# Recognition of the SDC25 N-terminal domain by a series of nanobody variants

The starting design was a 119-residue nanobody directed at the N-terminal Ras-GEF domain of SDC25, a guanine nucleotide exchange factor from Saccharomyces cerevisiae. All structures and shifts in binding described here came from computation, not experiment.

Target sequence: GPIVRIKGGSKHALISYLTDNEKKDLFFNITFLITFRSIFTTTEFLSYLISQYNLDPPEDLCFEEYNEWVTKKLIPVKCRVVEIMTTFFKQYWFPGYDEPDLATLNLDYFAQVAIKENITGSVELLKEVNQKF

Starting nanobody: EVQLVESGGGLVQAGGSLRLFCAASGFTVSDYAMAWLRQAPGKRREWVALIPIDGRLHYAKSVKDRFTISRDNAKNTVSLQMNSLKPEDTAIYFCAKYEIIDGTPLASWGQGTQVTVSS

Folding the sequences together gives this model.
């Protein structure tokens, strides 16, 4: 459907929905990657994705609850962020139009962190980032 | 050989401060998420503080604003500054290395250092 004017809190909610692994909405993902520039700058979109990769844990978790949250929530979100970002660079990148602020984003460093954390797809992300920049 | 050695524990009065140290060998602390855990007698091991490879520091609610985790990459150490200590902070404190293998977090920790807070 059409995208309505969205405030900053709603932008965070869109990215949270995009990266929610429990309800993979392929149609939403494709539609978002085609249309997001009406709502986000490219730098802003990538910044929100990087922020979501570093999702904060709930308060008051014991050790076992924290590990369960990491396994069932954090790692899947990290994987989705890497997947979405890689898909963006591979298939929805508009050279000359998409000119993100690399000093603000530090995408090379982000991809290398994901590699150190053994996140699926992170090596391909680094390759895509290096090819574009 | 991978090793984690905790130190700096001891007996301290309530309201006092201690600084714990974790010396790592066999790996580089900046390549992993590092954490402090603690275990009081008869209780489950709980996380206290976490410093990720990159991103925000995390603290258990019971220690937030009193404890500070930090990393010294040059010395390959992780530290826990503990202020305003309470008797309920009495525990063995462990330094942990976290890694993710096949989507599963794995933690390894050292022998621990005893912190005893007297009233």
């Amino acid at each position: 459907g059409p995208i309505v004017r969205i405030k900053g809190g709603s932008k965070h909610a869109l990215i949270s929905y995009l990266t929610d692994n429990e309800k993979k909405d392929l149609f939403f993902n494709i539609t978002f990657l085609i249309t997001f520039r009406s709502i986000f700058t490219t730098t802003e979109f990538l910044s929100y994705l990087i922020s979501q990769y570093n999702l904060d844990p709930p308060e008051d978790l014991c050790f076992e609850e924290y590990n369960e949250w990491v396994t069932k929530k954090l790692i899947p979100v990290k994987c989705r962020v890497v997947e979405i970002m890689t898909t963006f660079f591979k298939q929805y990148w508009f050279p000359g139009y998409d000119e993100p602020d690399l000093a603000t984003l530090n995408l090379d460093y982000f991809a290398q962190v994901a590699i150190k954390e053994n996140i699926t797809g992170s090596v391909e992300l680094l390759k895509e980032v290096n090819q574009k920049f | 050989e991978v090793q984690l050695v905790e130190s700096g524990g001891g007996l301290v009065q309530a309201g006092g401060s201690l600084r714990l140290f974790c010396a790592a060998s066999g790996f580089t602390v900046s390549d992993y998420a590092m954490a402090w855990l603690r275990q009081a007698p008869g209780k489950r091991r709980e996380w206290v503080a976490l410093i990720p490879i990159d991103g925000r520091l995390h603290y258990a609610k019971s220690v937030k604003d009193r404890f500070t985790i930090s990393r010294d990459n040059a010395k390959n150490t992780v530290s826990l500054q503990m202020n305003s200590l309470k008797p309920e902070d009495t525990a063995i404190y462990f330094c942990a290395k976290y890694e993710i293998i096949d989507g599963t977090p794995l933690a390894s920790w050292g022998q621990g250092t005893q912190v005893t807070v007297s009233s």

Residues are numbered sequentially along each chain, without an antibody numbering scheme.

The nanobody used its framework as well as its loops. Framework residues L37 and W109 joined Y98 of CDR3 around target F63, while binder W47 formed a hydrogen bond to the backbone of target L61. Further along CDR3, P105 rested on target V70, and I100 lay against target I75 with its backbone hydrogen-bonded to target N118.

In CDR2, L50 met target Y66, H58 lay over target D56 and P57, and I53 and D54 covered a helical surface running from target Y109 to E117. Salt bridges joined binder R56 to target D56 and binder D31, in CDR1, to target K116.

Each step was made on the best design so far, called the parent, and compared with it.

## Step 1: P52Y and H58K

Together, the CDR2 changes P52Y and H58K ranked better than the start and were carried forward. P52 had made no steady contact, whereas the tyrosine grazed target Y66. At position 58, a histidine lying against target D56 and P57 gave way to a positively charged lysine that paired with the aspartate. Binder R56 gave up its own salt bridge there and hydrogen-bonded to target N54, while framework R44 and R45 reached target C62 and F63. This step could not apportion the gain between the changes.

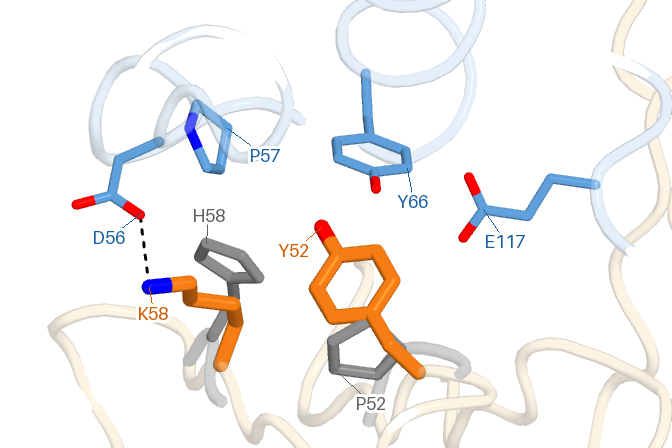
H58K and P52Y near target D56, P57 and Y66, with old side chains in gray, new ones in orange and target residues in blue. Only one of the repeated predictions is pictured each time, with dashes for its possible hydrogen bonds; the description keeps to bonds found in a majority of the models.

## Step 2: Y52H, R56N and G103N

Y52H, R56N and G103N were predicted to be tolerated, without displacing the parent. H52 formed hydrogen bonds to target K78 and E117, and N103 in CDR3 settled against target I75. The shorter N56, however, only brushed target N54, and the hydrogen bonds from binder W47 and Y98 disappeared. Gains and losses may have cancelled.

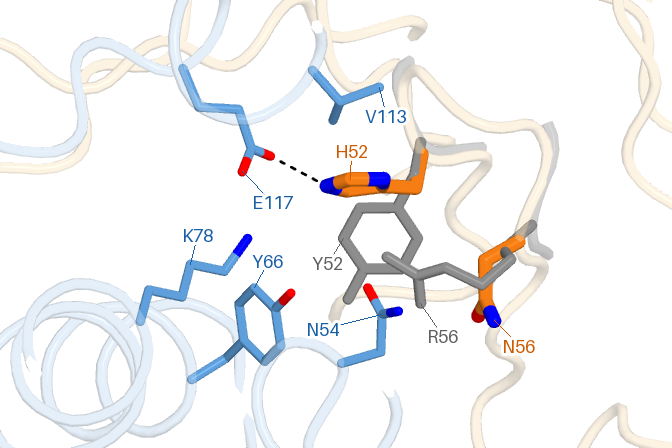
Y52H and R56N with target N54, Y66, K78 and E117.

## Step 3: K58R, Y98L and D102G

Predicted binding was far weaker with K58R, Y98L and D102G. In the parent, K58 paired with target D56, Y98 lay against target Y66 and hydrogen-bonded to target N67, and D102 had no steady partner. The variant could not be placed reliably on the target, so no new contacts were available to identify the responsible change.

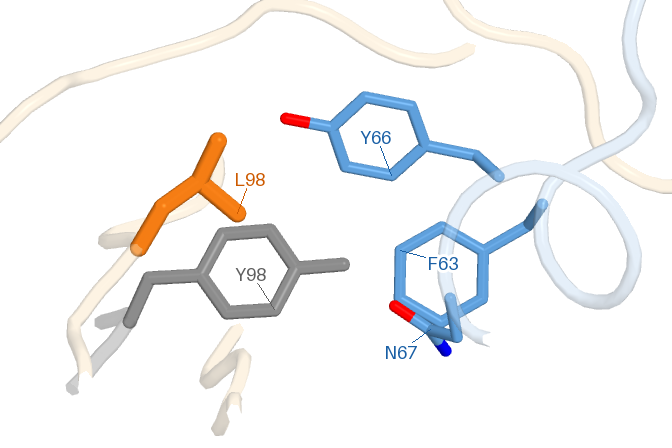
Y98L beside target F63, Y66 and N67.

## Step 4: I100L and P105F

The CDR3 pair I100L and P105F ranked far worse, and its binding geometry was uncertain. I100 had met target I75, and P105 had fitted against target V70 and T71. Leucine branches differently from isoleucine, and phenylalanine is much bulkier than proline, so either could have spoiled the fit to this helical surface.

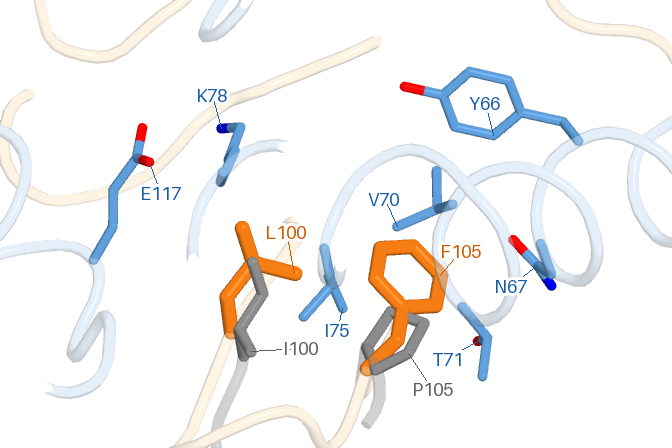
I100L and P105F with target V70, T71 and I75.

## Step 5: D54Y

The single CDR2 change D54Y was predicted to be severely damaging. The aspartate had rested against target Y109, and with tyrosine no dependable complex emerged. The site may lack room for a large ring, or the loop may need aspartate, which often stabilizes tight turns.

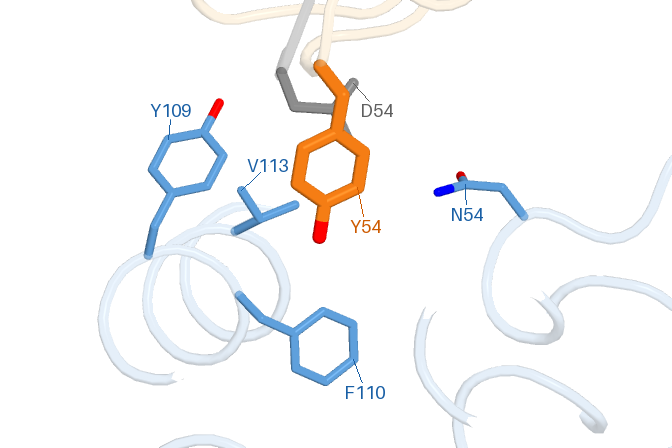
D54Y near target N54, Y109, F110 and V113.

## Step 6: A33P, Y52E and K58H

A33P, Y52E and K58H left predicted binding about the same, and the parent was retained. Position 33 in CDR1 had no steady contact in either form. E52 brought a negative charge close to target E117, and H58 traded the salt bridge for contact with target P57. Either the likely repulsion was mild or another change offset it.

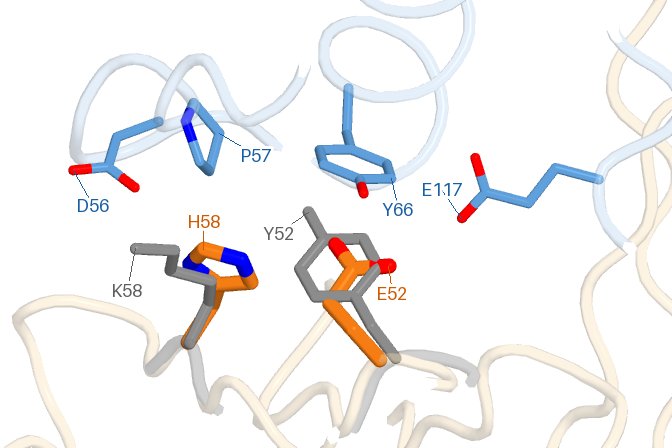
Y52E and K58H with target D56, P57, Y66 and E117.

## Step 7: L50Y, R56D and Y98V

The variant carrying L50Y, R56D and Y98V ranked far below the parent. It added bulk where L50 had skimmed target Y66, reversed the charge of the residue bonded to target N54, and removed the ring beside target Y66 and N67. An aspartate near the acidic target D56 might have been unfavorable, but without a trustworthy model of the complex the cause remained open.

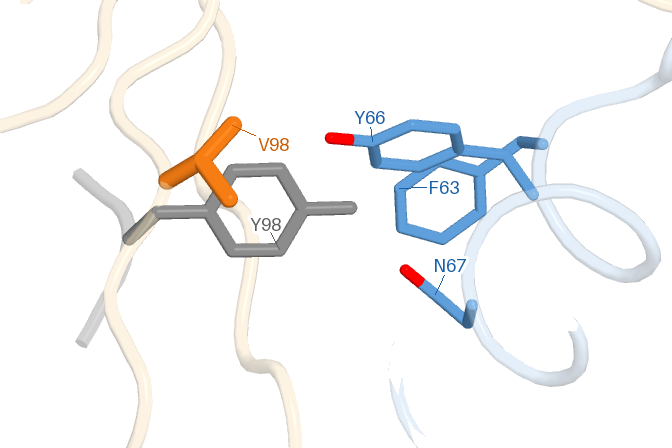
Y98V beside target F63, Y66 and N67.

## Step 8: K58H, D102G and A107D

Combining K58H, D102G and A107D weakened predicted binding. H58 lay on target D56 and P57 without the lysine's salt bridge, and position 102 still had no steady partner. D107 in CDR3 kept the alanine's contact with target F63, setting a carboxylate against a hydrophobic ring. That mismatch was a plausible cost, although binder W47, R56 and Y98 also lost hydrogen bonds.

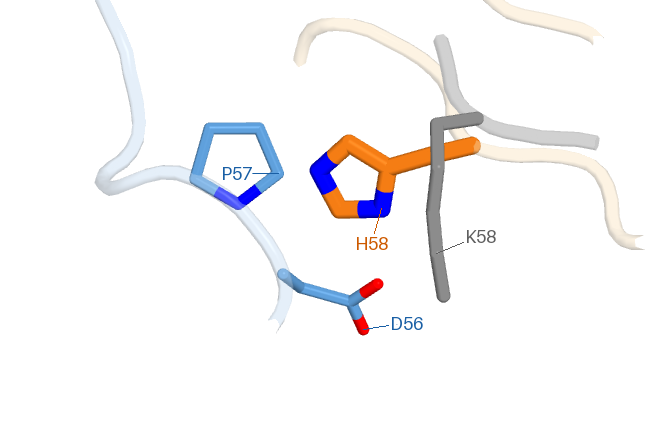
K58H beside target D56 and P57.

## Step 9: A33P, Y52P and K58H

A33P, Y52P and K58H were predicted to be highly damaging, and the nanobody had no well-defined position on the target. This variant differed from the tolerated one in step 6 only by proline instead of glutamate at position 52. Yet the start had accommodated both P52 and H58. The likely difficulty was therefore the combination of P33 and P52, which may have constrained neighboring loops incompatibly.

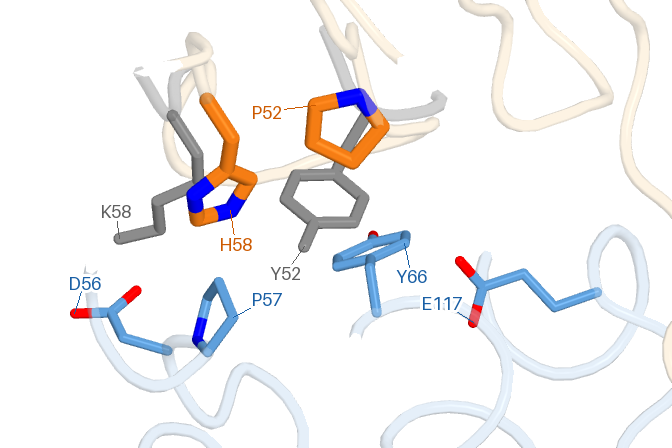
Y52P and K58H with target D56, P57, Y66 and E117.

## Step 10: R56L, I100W and G103L

Predicted binding fell steeply with R56L, I100W and G103L. A leucine side chain could not reproduce the hydrogen bond from R56 to target N54. I100 and G103 had both lain near target I75, so enlarging them together may have crowded that surface. No reliable structure was obtained to check either explanation.

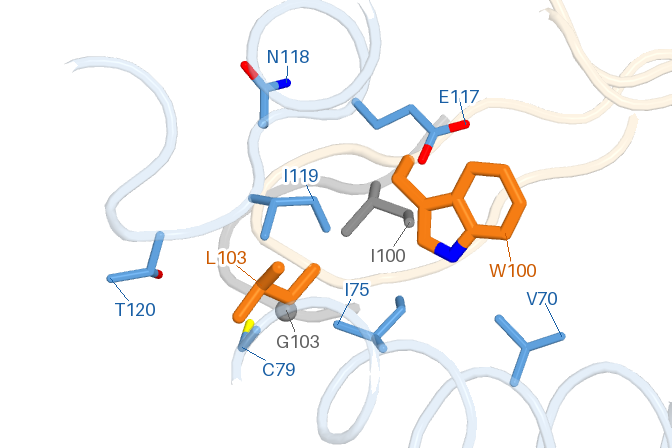
I100W and G103L near target V70, I75 and N118.

## Step 11: L57I, K58Y and Y98F

With L57I, K58Y and Y98F, the design ranked about level with the parent and was not kept. Position 57 made no steady contact before or after. Y58 lay along target D56 and P57 and hydrogen-bonded to the backbone of target P57 and P58, perhaps compensating for the lost salt bridge. F98, lacking the hydroxyl, gave up the bond to target N67 and met target F63 instead.

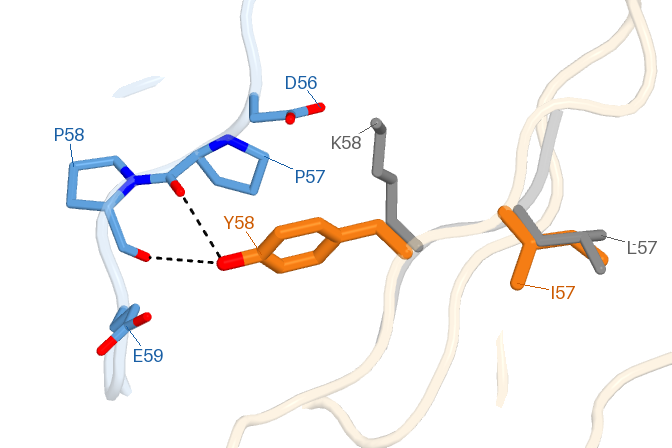
L57I and K58Y with target D56, P57, P58 and E59.

## Step 12: Y98H

On its own, Y98H ranked worse. The histidine stayed against target Y66 and reached target V70, but no longer bonded to target N67. Elsewhere, binder W47 lost its hydrogen bond, and binder I53 and D54 lost contact with target K116 and Y109, respectively. A smaller, more polar ring may have been poorly suited to these largely hydrophobic surroundings.

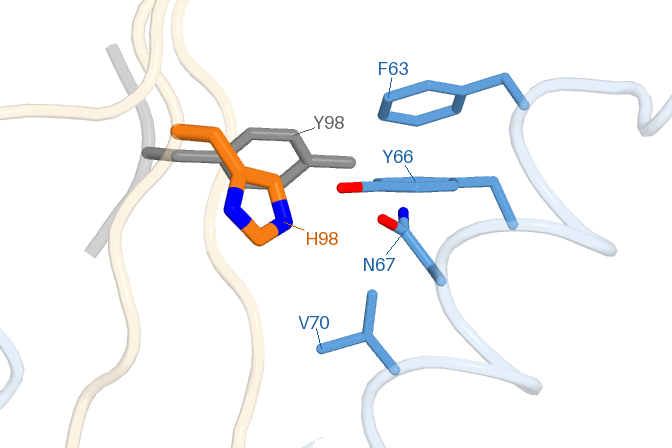
Y98H among target F63, Y66, N67 and V70.

## Step 13: Y98L

Y98L alone was predicted to be tolerated, leaving the parent in place. The leucine kept none of the tyrosine's steady contacts, although binder L50 now sat more fully against target Y66. The tyrosine's hydrogen bond to target N67 thus appeared dispensable, which pointed to polarity as histidine's drawback. Nor could Y98L by itself explain the large loss in step 3.

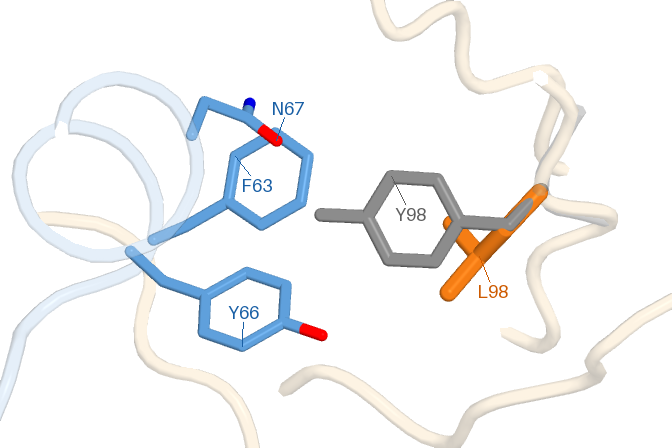
Y98L with target F63, Y66 and N67.

## Step 14: T28S and L106Y

T28S in CDR1 and L106Y in CDR3 gave weaker predicted binding. Neither position had a steady target contact before or after. Binder Y98 lost its hold on target N67, but that loss had been tolerated in other variants, so the contacts did not explain the result.

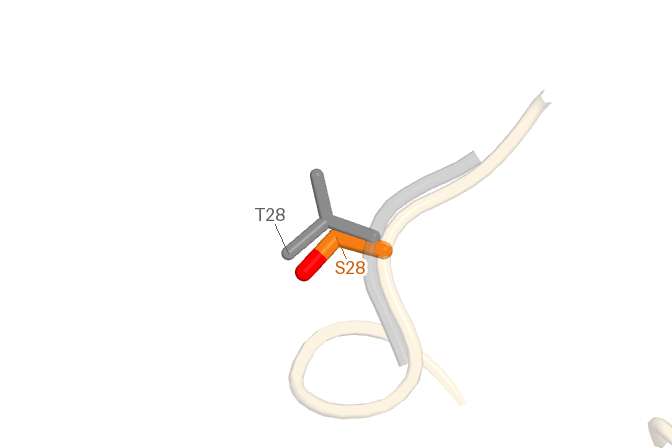
T28S, with no target residue close enough to be drawn.

## Step 15: K58H

K58H by itself was predicted to be advantageous, and this variant became the parent. Histidine replaced the salt bridge to target D56 with contact against target P57. Exposed ion pairs often contribute little because both partners must shed water, which may be why a ring could do better here. The new parent differed from the start only by P52Y, so that tyrosine was also favorable, despite having only grazed the target in step 1.

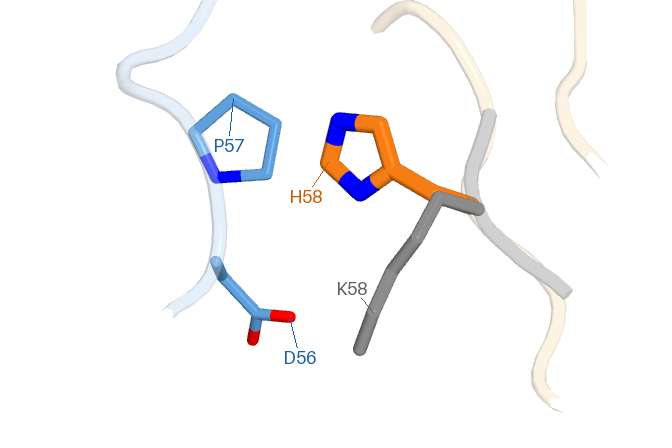
K58H next to target D56 and P57.

## Step 16: H58K, Y98F and P105H

Predicted binding was far stronger with H58K, Y98F and P105H, and all were kept. K58 restored the salt bridge to target D56, and F98 nestled against target F63 and Y66. Where proline had simply rested on target V70 and T71, H105 retained the valine contact, bonded to target N67 through its side chain, and made backbone hydrogen bonds with target N67 and T71.

Replacing proline frees a backbone NH, and removing the tyrosine hydroxyl may have left target N67 available to histidine. Since lysine alone had ranked below histidine at position 58, the gain probably arose in CDR3, although neither change there was tested singly.

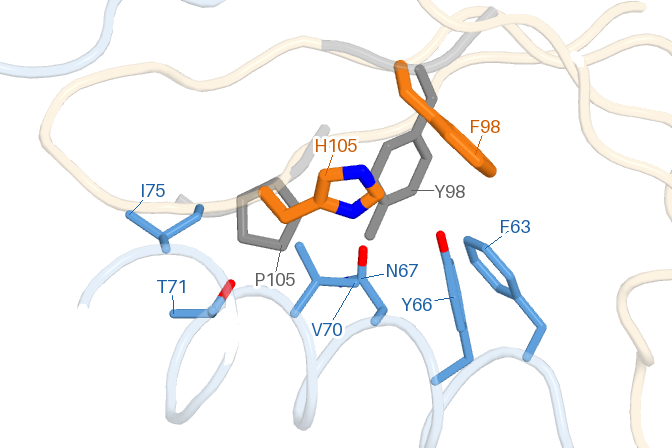
Y98F and P105H with target F63, Y66, N67, V70 and T71.

## The resulting design

The step 16 variant was the best overall. It carried P52Y, H58K, Y98F and P105H, ranked far better than the start, and had a confidently predicted interface.

Final nanobody: EVQLVESGGGLVQAGGSLRLFCAASGFTVSDYAMAWLRQAPGKRREWVALIYIDGRLKYAKSVKDRFTISRDNAKNTVSLQMNSLKPEDTAIYFCAKFEIIDGTHLASWGQGTQVTVSS

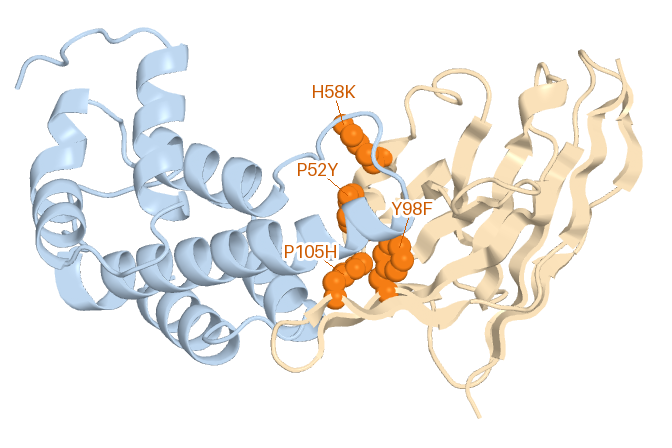
The whole final complex, with the target in pale blue, the binder in pale orange and side chains that differ from the start as orange spheres.

## What the target asked of a binder

The predictions favored a hydrophobic cradle for target F63 and Y66, supplied by binder L37, W47, L50, F98, A107 and W109. Position 98 accepted phenylalanine, tyrosine or leucine more readily than histidine. Beside this patch, the best design paired F98 with a hydrogen-bonding histidine at 105 facing target N67 and T71, and kept I100 against target I75.

Around that center, binder D31, R44 and K58 complemented the charges of target K116, E65 and D56, respectively, while binder R56 bonded to target N54 and binder I53 covered target V113. Tyrosine was preferred to proline at binder position 52. Position 58 was permissive, with histidine ahead of lysine in the only direct comparison.

The clearest change to avoid was tyrosine in place of binder D54. The predictions also disfavored prolines at both 33 and 52. On the less certain evidence of combined changes, they argued against bulky hydrophobic replacements at binder positions 100, 103 and 105, and against aspartate at 56 or 107.